The target was a DUF1636 domain-containing protein from Hyphomicrobiales.

Target sequence: MMPDAPTPYVLQVCRGCQLPAHEGTDRSPTDGERVIALCRRLLDENEFGVAFVIREYPCLGGCNRRCRLSFGGPGMWSWLIGDIDPEKDGPFIVETLRAWLAAENGLIPKPERSKRLVAKALGRVPPL

Starting minibinder sequence: MTEIQEVFINMFSLYFSGIKVKDITPILMKEFGISKKQMNEYLKIIKKNWEFDNEDFEKMLKQ

Co-folded model of the target and the binder:
Amino acid sequence: MMPDAPTPYVLQVCRGCQLPAHEGTDRSPTDGERVIALCRRLLDENEFGVAFVIREYPCLGGCNRRCRLSFGGPGMWSWLIGDIDPEKDGPFIVETLRAWLAAENGLIPKPERSKRLVAKALGRVPPL
Amino acid sequence: MTEIQEVFINMFSLYFSGIKVKDITPILMKEFGISKKQMNEYLKIIKKNWEFDNEDFEKMLKQ
């Protein structure tokens, strides 16, 4: 099968996010940039069976539930999660993406949602 | 991810960042290059199809 599907799977990350401890600094990379780098490493190091692209979108800073990550794909429920720690949450991201891909249309059944996913999830939107 | 899903995810993110609903829609219309008519249609669809993990977004929809 050709791997050139027309609609990619997407991870969206806020590039400009800084955790409260780093707010107001010229720190580079930002915490959002660190989440992007984490996601890139996770995609390189793990087999998911689909092609992901990483997209960035603006973050206002100072918001609660930092850092944020969203994911979506063709025919999939899209999810927004917060409280991503770029140093600690790599295993959580892999676990969650695998559960999401294993679900029929990306709606992870409630019994299959980890406690961490329940705590971090902000919302989801159906495939439209 | 479809355009409407992306619009919605961005709306949700801005709302949780403390931006008032009335200020969110012009930002998204400019960012995505969509008309007010299209934005209103997206809002109707979003209001009917959304699942929330907390009550904050439901409060937003009541505004």
């Amino acid at each position: 099968m050709m791997p050139d599907a027309p609609t990619p799977y997407v991870l969206q990350v806020c590039r400009g996010c800084q955790l409260p401890a780093h707010e107001g600094t010229d720190r580079s990379p930002t915490d959002g940039e660190r989440v992007i780098a984490l996601c890139r490493r996770l995609l390189d190091e793990n087999e998911f069976g689909v092609a992901f692209v990483i997209r960035e979108y603006p973050c206002l800073g100072g918001c609660n539930r930092r850092c944020r990550l969203s994911f979506g794909g063709p025919g999939m429920w899209s999810w927004l999660i917060g409280d991503i720690d770029p140093e600690k949450d790599g295993p959580f991201i892999v676990e969650t993406l695998r559960a999401w891909l294993a679900a029929e249309n990306g709606l992870i059944p409630k019994p299959e949602r980890s406690k961490r996913l329940v705590a971090k999830a902000l919302g989801r939107v159906p495939p439209l | 991810m479809t355009e409407i899903q992306e619009v919605f995810i961005n709306m949700f993110s801005l709302y949780f960042s403390g931006i008032k609903v009335k200020d969110i829609t012009p930002i998204l219309m400019k960012e995505f290059g969509i008309s007010k008519k299209q934005m209103n249609e997206y809002l109707k669809i979003i209001k009917k199809n959304w699942e929330f993990d907390n009550e904050d977004f439901e409060k937003m929809l009541k505004q």

Every structure and outcome here reflects a computed view of the interface, not a laboratory measurement.

The first candidate, F16E+E51D, was expected to leave the complex about as strong as with the template, meaning the best design so far, here the starting sequence. In the binder's first helix, Phe16 had rested against target Leu122, whereas Glu16 only grazed target Asn64 and Arg68. The binder's loop residue Glu51 had packed against target Trp77 and held target Arg124 through a salt bridge and a backbone hydrogen bond, but the shorter Asp51 merely brushed Trp77. The contacts did not explain why these losses cost so little. Neither mutation was kept.

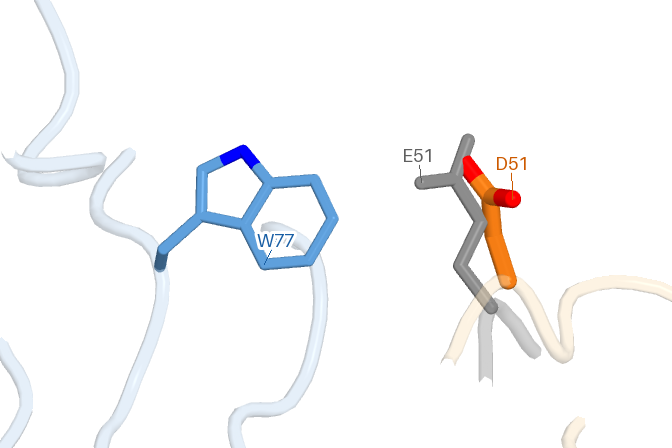
E51D beside target Trp77, with the old binder laid onto the new pose, the old side chain in gray, the new one in orange and the target in blue. Throughout, dashed lines are the polar contacts of just the one model drawn; the discussion ignores those that don't recur across predictions.

Judged against the template, the W50A candidate had a firmer predicted hold on the target. Trp50, in a binder loop, had made no lasting target contact, while Ala50 settled against target Val125. The binder's Gln5 also gained a hydrogen bond to the Val125 backbone. A methyl group probably fitted where the bulky indole could not, letting the surfaces close up. This candidate became the template.

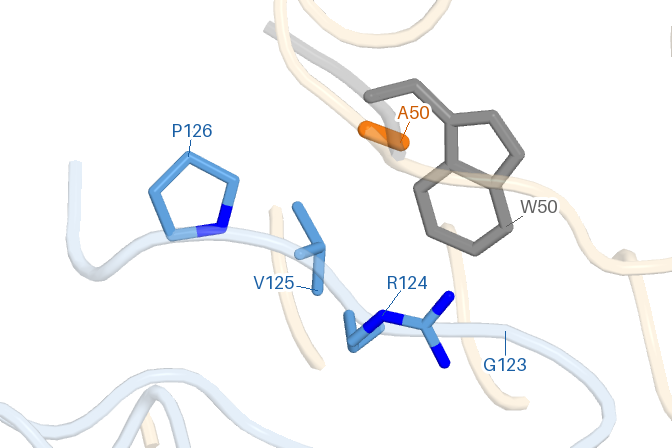
W50A with target Gly123, Arg124, Val125 and Pro126.

Relative to the template, N49H+E51D+D53E made a poorer predicted binder. In the binder's third helix, His49 kept the contact of Asn49 with target Leu128 but lost Pro126. In the loop, Asp51 let go of target Arg124. Glu53 still paired with that arginine but gave up the hydrogen bonds of Asp53 to the target backbone at Leu122 and Gly123. A loosened loop was a plausible cause, though no single mutation could be blamed, and all were dropped.

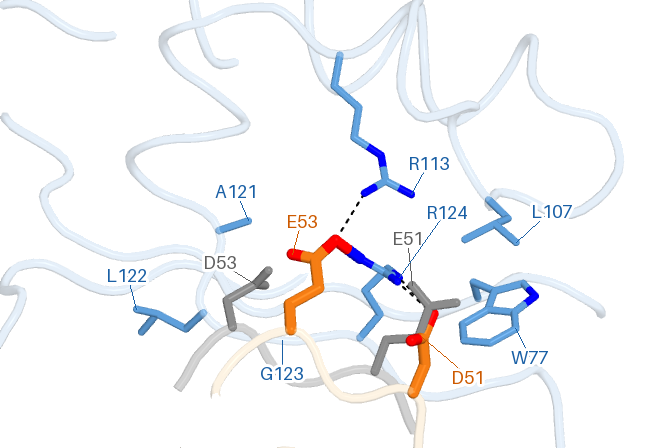
D53E and E51D with target Trp77, Arg113 and Ala121 through Arg124.

Predicted binding by the F12V+S17D+N49H candidate surpassed that of the template. Ser17 of the binder's first helix had only skimmed the target, whereas Asp17 formed a salt bridge with target Arg68 and touched Gly62. The smaller Val12 retained target Leu80 but lost the reach of Phe12 to Leu122 and Gly123. His49 lay against target Pro126 and Leu128, as the asparagine had. The new charge pair offered an attractive explanation, but it was not isolated, and all three mutations entered the template together.

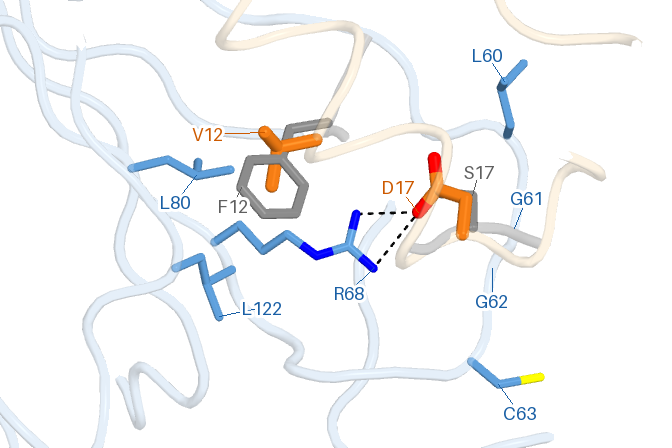
S17D and F12V with target Gly62, Arg68, Leu80 and Leu122.

The modeled complex suggested that D53E alone loosened binding greatly compared with the template. The binder's Glu53 preserved the salt bridge to target Arg124 and the packing against Ala121 and Leu122, but lost the hydrogen bond to the Gly123 backbone. Farther away, binder Phe16 lost its backbone bond to target Asn64. Since the charge was unchanged, length apparently mattered: an extra methylene may have carried the carboxylate past its backbone partner. Asp53 stayed.

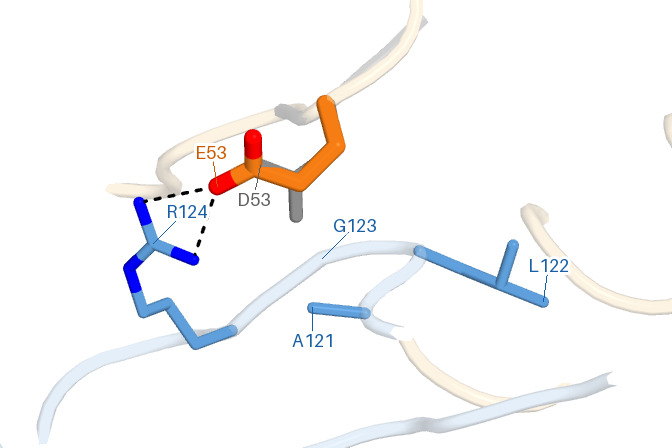
D53E with target Ala121, Leu122, Gly123 and Arg124.

The sequence containing E51D alone was predicted to bind more loosely than the template. The binder's Asp51 maintained both the salt bridge and the backbone hydrogen bond with target Arg124, but no longer reached target Trp77. Glutamate's longer chain seemed better able to lie against the aromatic ring while pairing with the arginine, so Glu51 was retained.

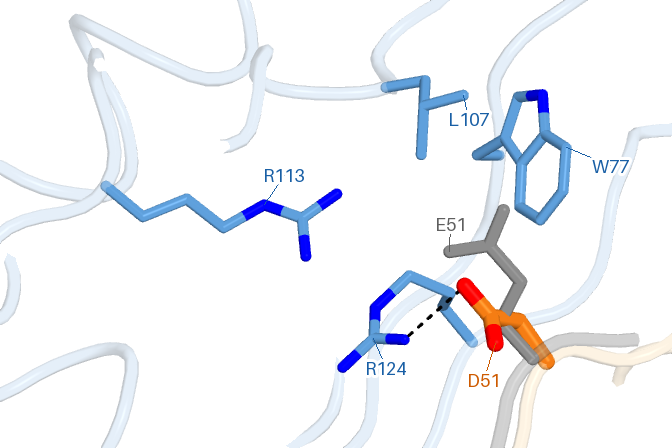
E51D with target Trp77, Leu107, Arg113 and Arg124.

E6K+D53E was expected to weaken the complex relative to the template. Glu6 in the binder's first helix had formed a salt bridge with target Arg55, and Lys6 put a positive charge beside that arginine instead. Glu53 again lacked the bond to target Gly123. The setback was smaller than with D53E alone, which the contacts did not account for, so the like charges could not be assigned a penalty. The template stood.

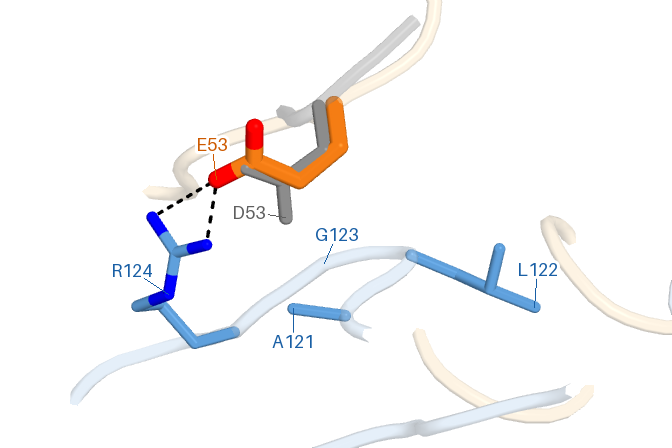
D53E, from E6K+D53E, beside target Ala121 through Arg124.

Against the template, the computed hold of F8Q+V12A+A50Y was far looser. No reliable placement of the binder emerged, so only the old contacts could be read. Binder Phe8 had covered target Gly123, Arg124 and Val125, while Val12 had met target Leu80 and Ala50 had met Val125. Stripping hydrophobic surface from the helix while returning a large ring to position 50 may have spoiled this fit. The candidate was set aside.

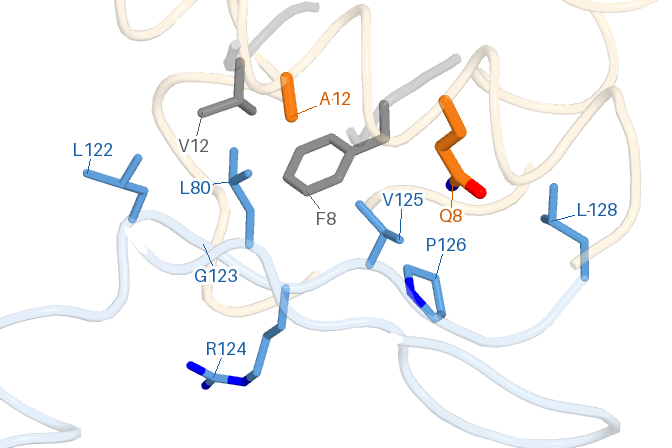
F8Q and V12A with target Leu80, Leu122 through Pro126, and Leu128.

Q5M+H49F made the design a much poorer predicted binder than the template. Gln5 in the binder's first helix had hydrogen-bonded to target Ser78 and to the backbone of Met76, Val125 and Pro126. Met5 packed into the same area but made none of those bonds. Phe49 touched the same target residues as His49, Pro126 and Leu128. The likelier cause was therefore the missing glutamine amide, which could have left polar groups without partners, although neither mutation was tested alone. Both were discarded.

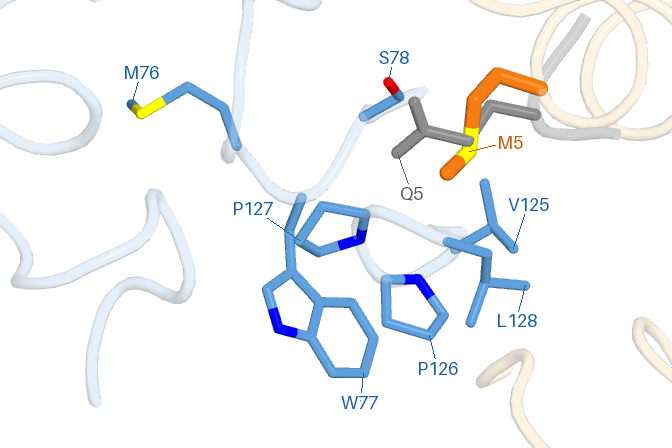
Q5M with target Met76 through Ser78 and Val125 through Leu128.

Modeled binding by the E6T candidate resembled that of the template. The salt bridge from binder Glu6 to target Arg55 disappeared, and Thr6 found no regular partner. Elsewhere, binder Val12 picked up target Leu122, and binder Ile9 lost target Ser70. This salt bridge apparently contributed little, as often happens when water competes for the charges. With nothing gained, Glu6 remained.

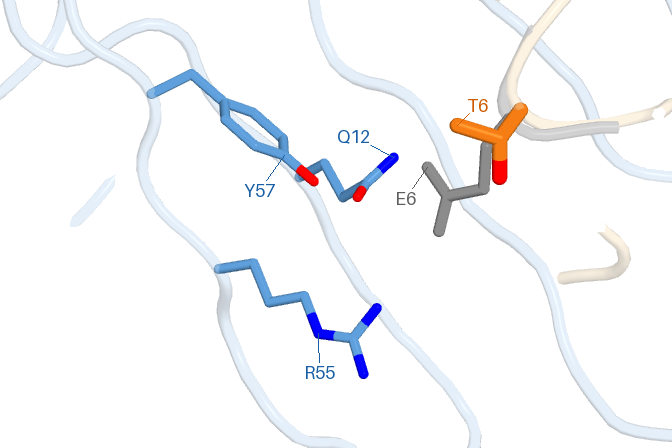
E6T with target Gln12, Arg55 and Tyr57.

The modeled complex indicated that I4M+Q38E tightened binding over the template. Near the start of the binder's first helix, Ile4 had touched only target Leu128, while the longer, more flexible Met4 reached Val125 as well. Binder Asp53 also gained a side-chain hydrogen bond to the backbone of target Leu122. Position 38, in the third helix, had no persistent target contact before or after. Fuller hydrophobic packing by methionine was the simplest reading, though an indirect effect of Glu38 remained possible. Both joined the template.

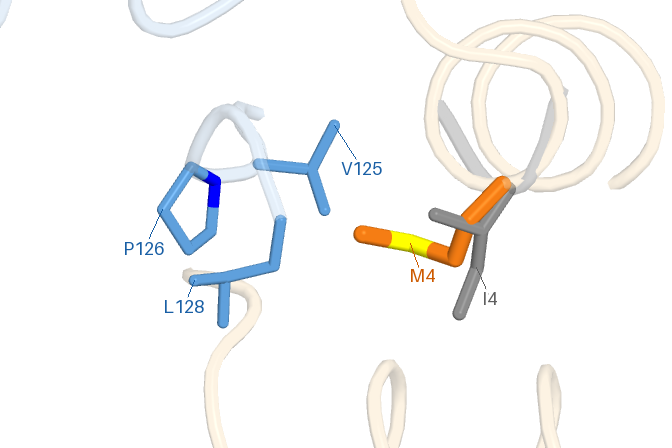
I4M with target Val125, Pro126 and Leu128.

The sequence containing I9M+E51R bound far more loosely than the template in the prediction. In the binder's first helix, Met9 kept the contacts of Ile9 with target Ser70, Trp79 and Leu80 and added Ser78. Binder Glu51 had by now been pairing with both Arg113 and Arg124 of the target. Arg51 lost those salt bridges and the Trp77 contact, and brought its positive charge close to Arg124. The charge reversal looked the more probable cause, and neither mutation was carried forward.

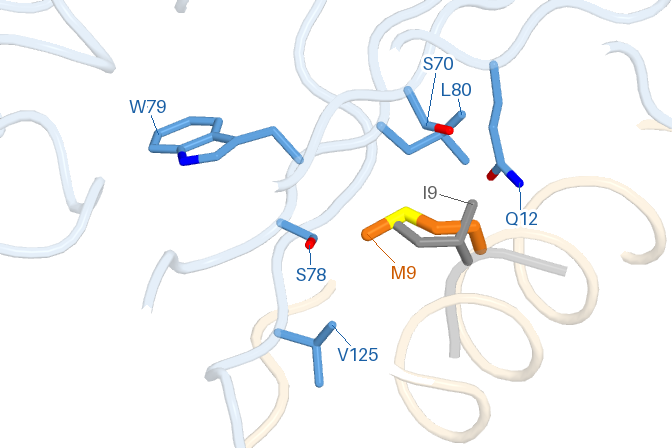
I9M with target Ser70, Ser78, Trp79 and Leu80.

D17E was expected to leave the strength of the template's complex essentially unchanged. The binder's Glu17 preserved the salt bridge to target Arg68 and added contact with Leu60, while the binder backbone at Ser13 and Phe16 lost its hydrogen bonds to Arg68. Gains and losses may have canceled. Unlike positions 51 and 53, this site seemed to accept an acid of either length. The template kept Asp17.

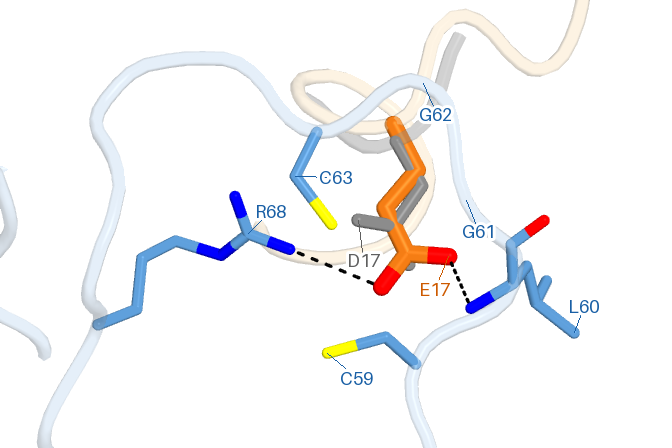
D17E with target Cys59 through Cys63 and Arg68.

Judged against the template, D17E+E51R had a far looser predicted grip. Binder Glu17 again paired with target Arg68, and also hydrogen-bonded to the Leu60 backbone. Binder Arg51 still lay against target Trp77 and Arg124, but the salt bridges to Arg113 and Arg124 were gone. Because D17E alone had been neutral, the loss pointed to E51R, suggesting that packing could not substitute for a complementary charge. The candidate was dropped.

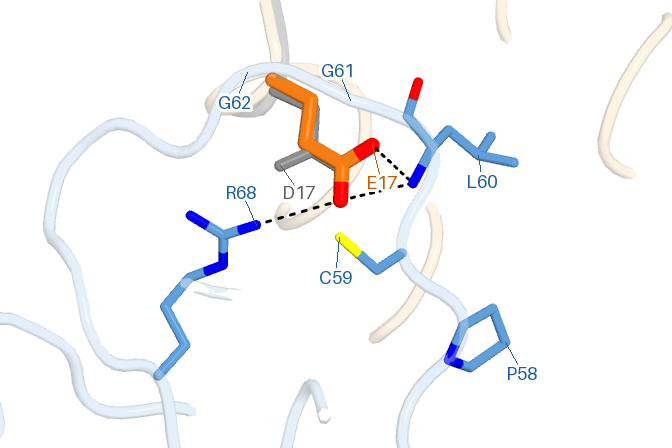
D17E, from D17E+E51R, with target Pro58 through Gly62 and Arg68.

Relative to the template, F8R gave a much poorer binder in the model. The ring of binder Phe8 had lain across the target strand from Gly123 to Val125. Arg8 touched only target Leu128, and the binder shifted, its Met1 leaving target Phe71, Gly72 and Ser78. A flat, nonpolar ring probably helped seat the first helix in a way that a flexible, charged chain could not. Phe8 was kept.

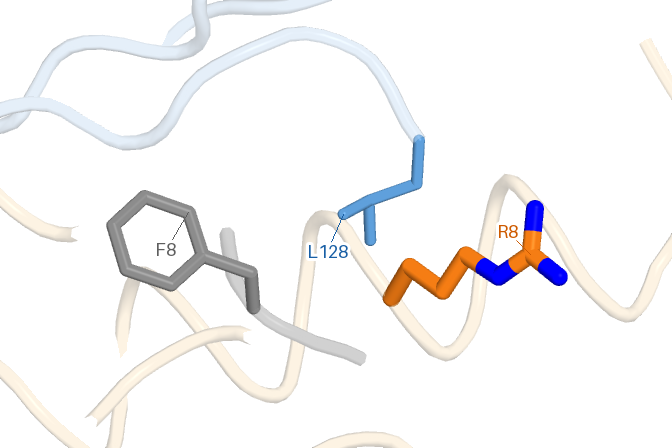
F8R with target Leu128, the old binder laid onto the new pose.

Computed binding by M4I+I9T+E51Y trailed far behind that of the template. The binder's position was too uncertain for new contacts to be described. The mutations removed the methionine that had reached target Val125, put a polar threonine where Ile9 had met target Trp79 and Leu80, and took away the acid facing target Arg113 and Arg124. Any of these might have contributed, and none was adopted.

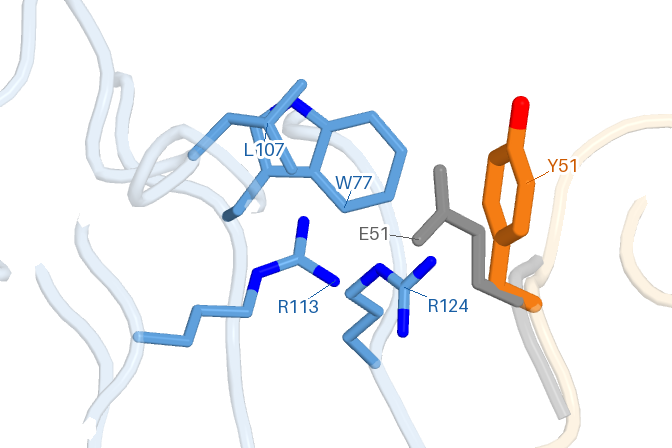
E51Y with target Trp77, Leu107, Arg113 and Arg124.

The modeled complex suggested that A50E sharply loosened binding versus the template. Binder Ala50 had nestled against target Val125, but Glu50 made no stable contact. Binder Met4 also lost Val125, and Gln5 lost its packing against target Ser78. Together with the earlier tryptophan, this implied that the spot suited a small nonpolar side chain better than a bulky or charged one. Ala50 stayed.

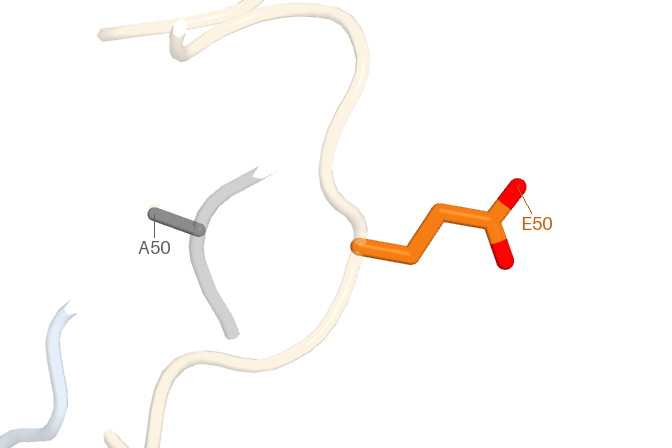
A50E with the old binder laid onto the new pose and no target residue near enough to draw.

The sequence containing D17Q+E51M was predicted to bind much more loosely than the template. Binder Gln17 touched target Leu60 and Cys63 but lacked the salt bridge to Arg68. Binder Met51 preserved the packing against target Trp77 and Arg124, and the backbone bond, without the charge pairing to Arg113 and Arg124. Neutral side chains apparently could not stand in for the acids, although their separate costs were unresolved. The template was unchanged.

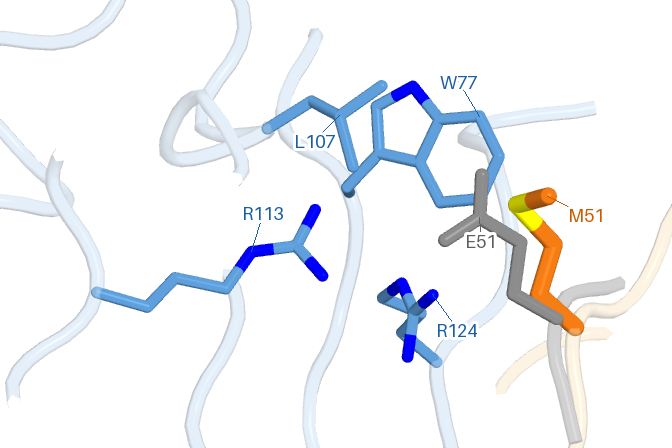
E51M with target Trp77, Leu107, Arg113 and Arg124.

The best design overall carried I4M+F12V+S17D+Q38E+N49H+W50A. It was predicted to bind far better than the starting sequence, with a confidently modeled interface.

Final sequence: MTEMQEVFINMVSLYFDGIKVKDITPILMKEFGISKKEMNEYLKIIKKHAEFDNEDFEKMLKQ

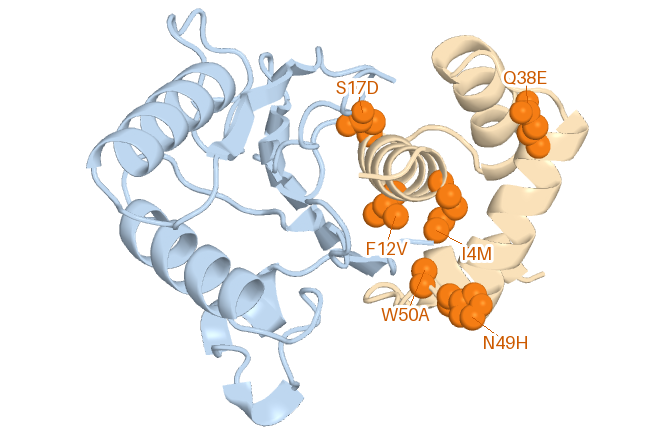
The final complex, with the target in pale blue, the binder in pale orange and the side chains that differ from the start as orange spheres.

The predictions favored a binder that fitted closely along target Ala121 through Leu128 and offered acids to the target's Arg68, Arg113 and Arg124. In the binder's first helix, that meant a hydrogen-bonding amide at Gln5, an aromatic ring at Phe8, and nonpolar side chains at Met4, Ile9 and Val12 facing target Val125 and Leu80. Either acid at position 17 served to meet target Arg68. The support for most of these choices came from combined mutations, and it was most direct for Phe8.

In the binder's loop, the predictions favored a small Ala50 against target Val125, a glutamate at 51 long enough to reach target Trp77 as well as Arg113 and Arg124, and an aspartate at 53 short enough to bond to the target's Gly123 backbone. They disfavored bulk or negative charge at 50, a positive charge at 8 or 51, and exchanging one acid for the other at 51 or 53. The salt bridge from binder Glu6 to target Arg55, by contrast, appeared dispensable.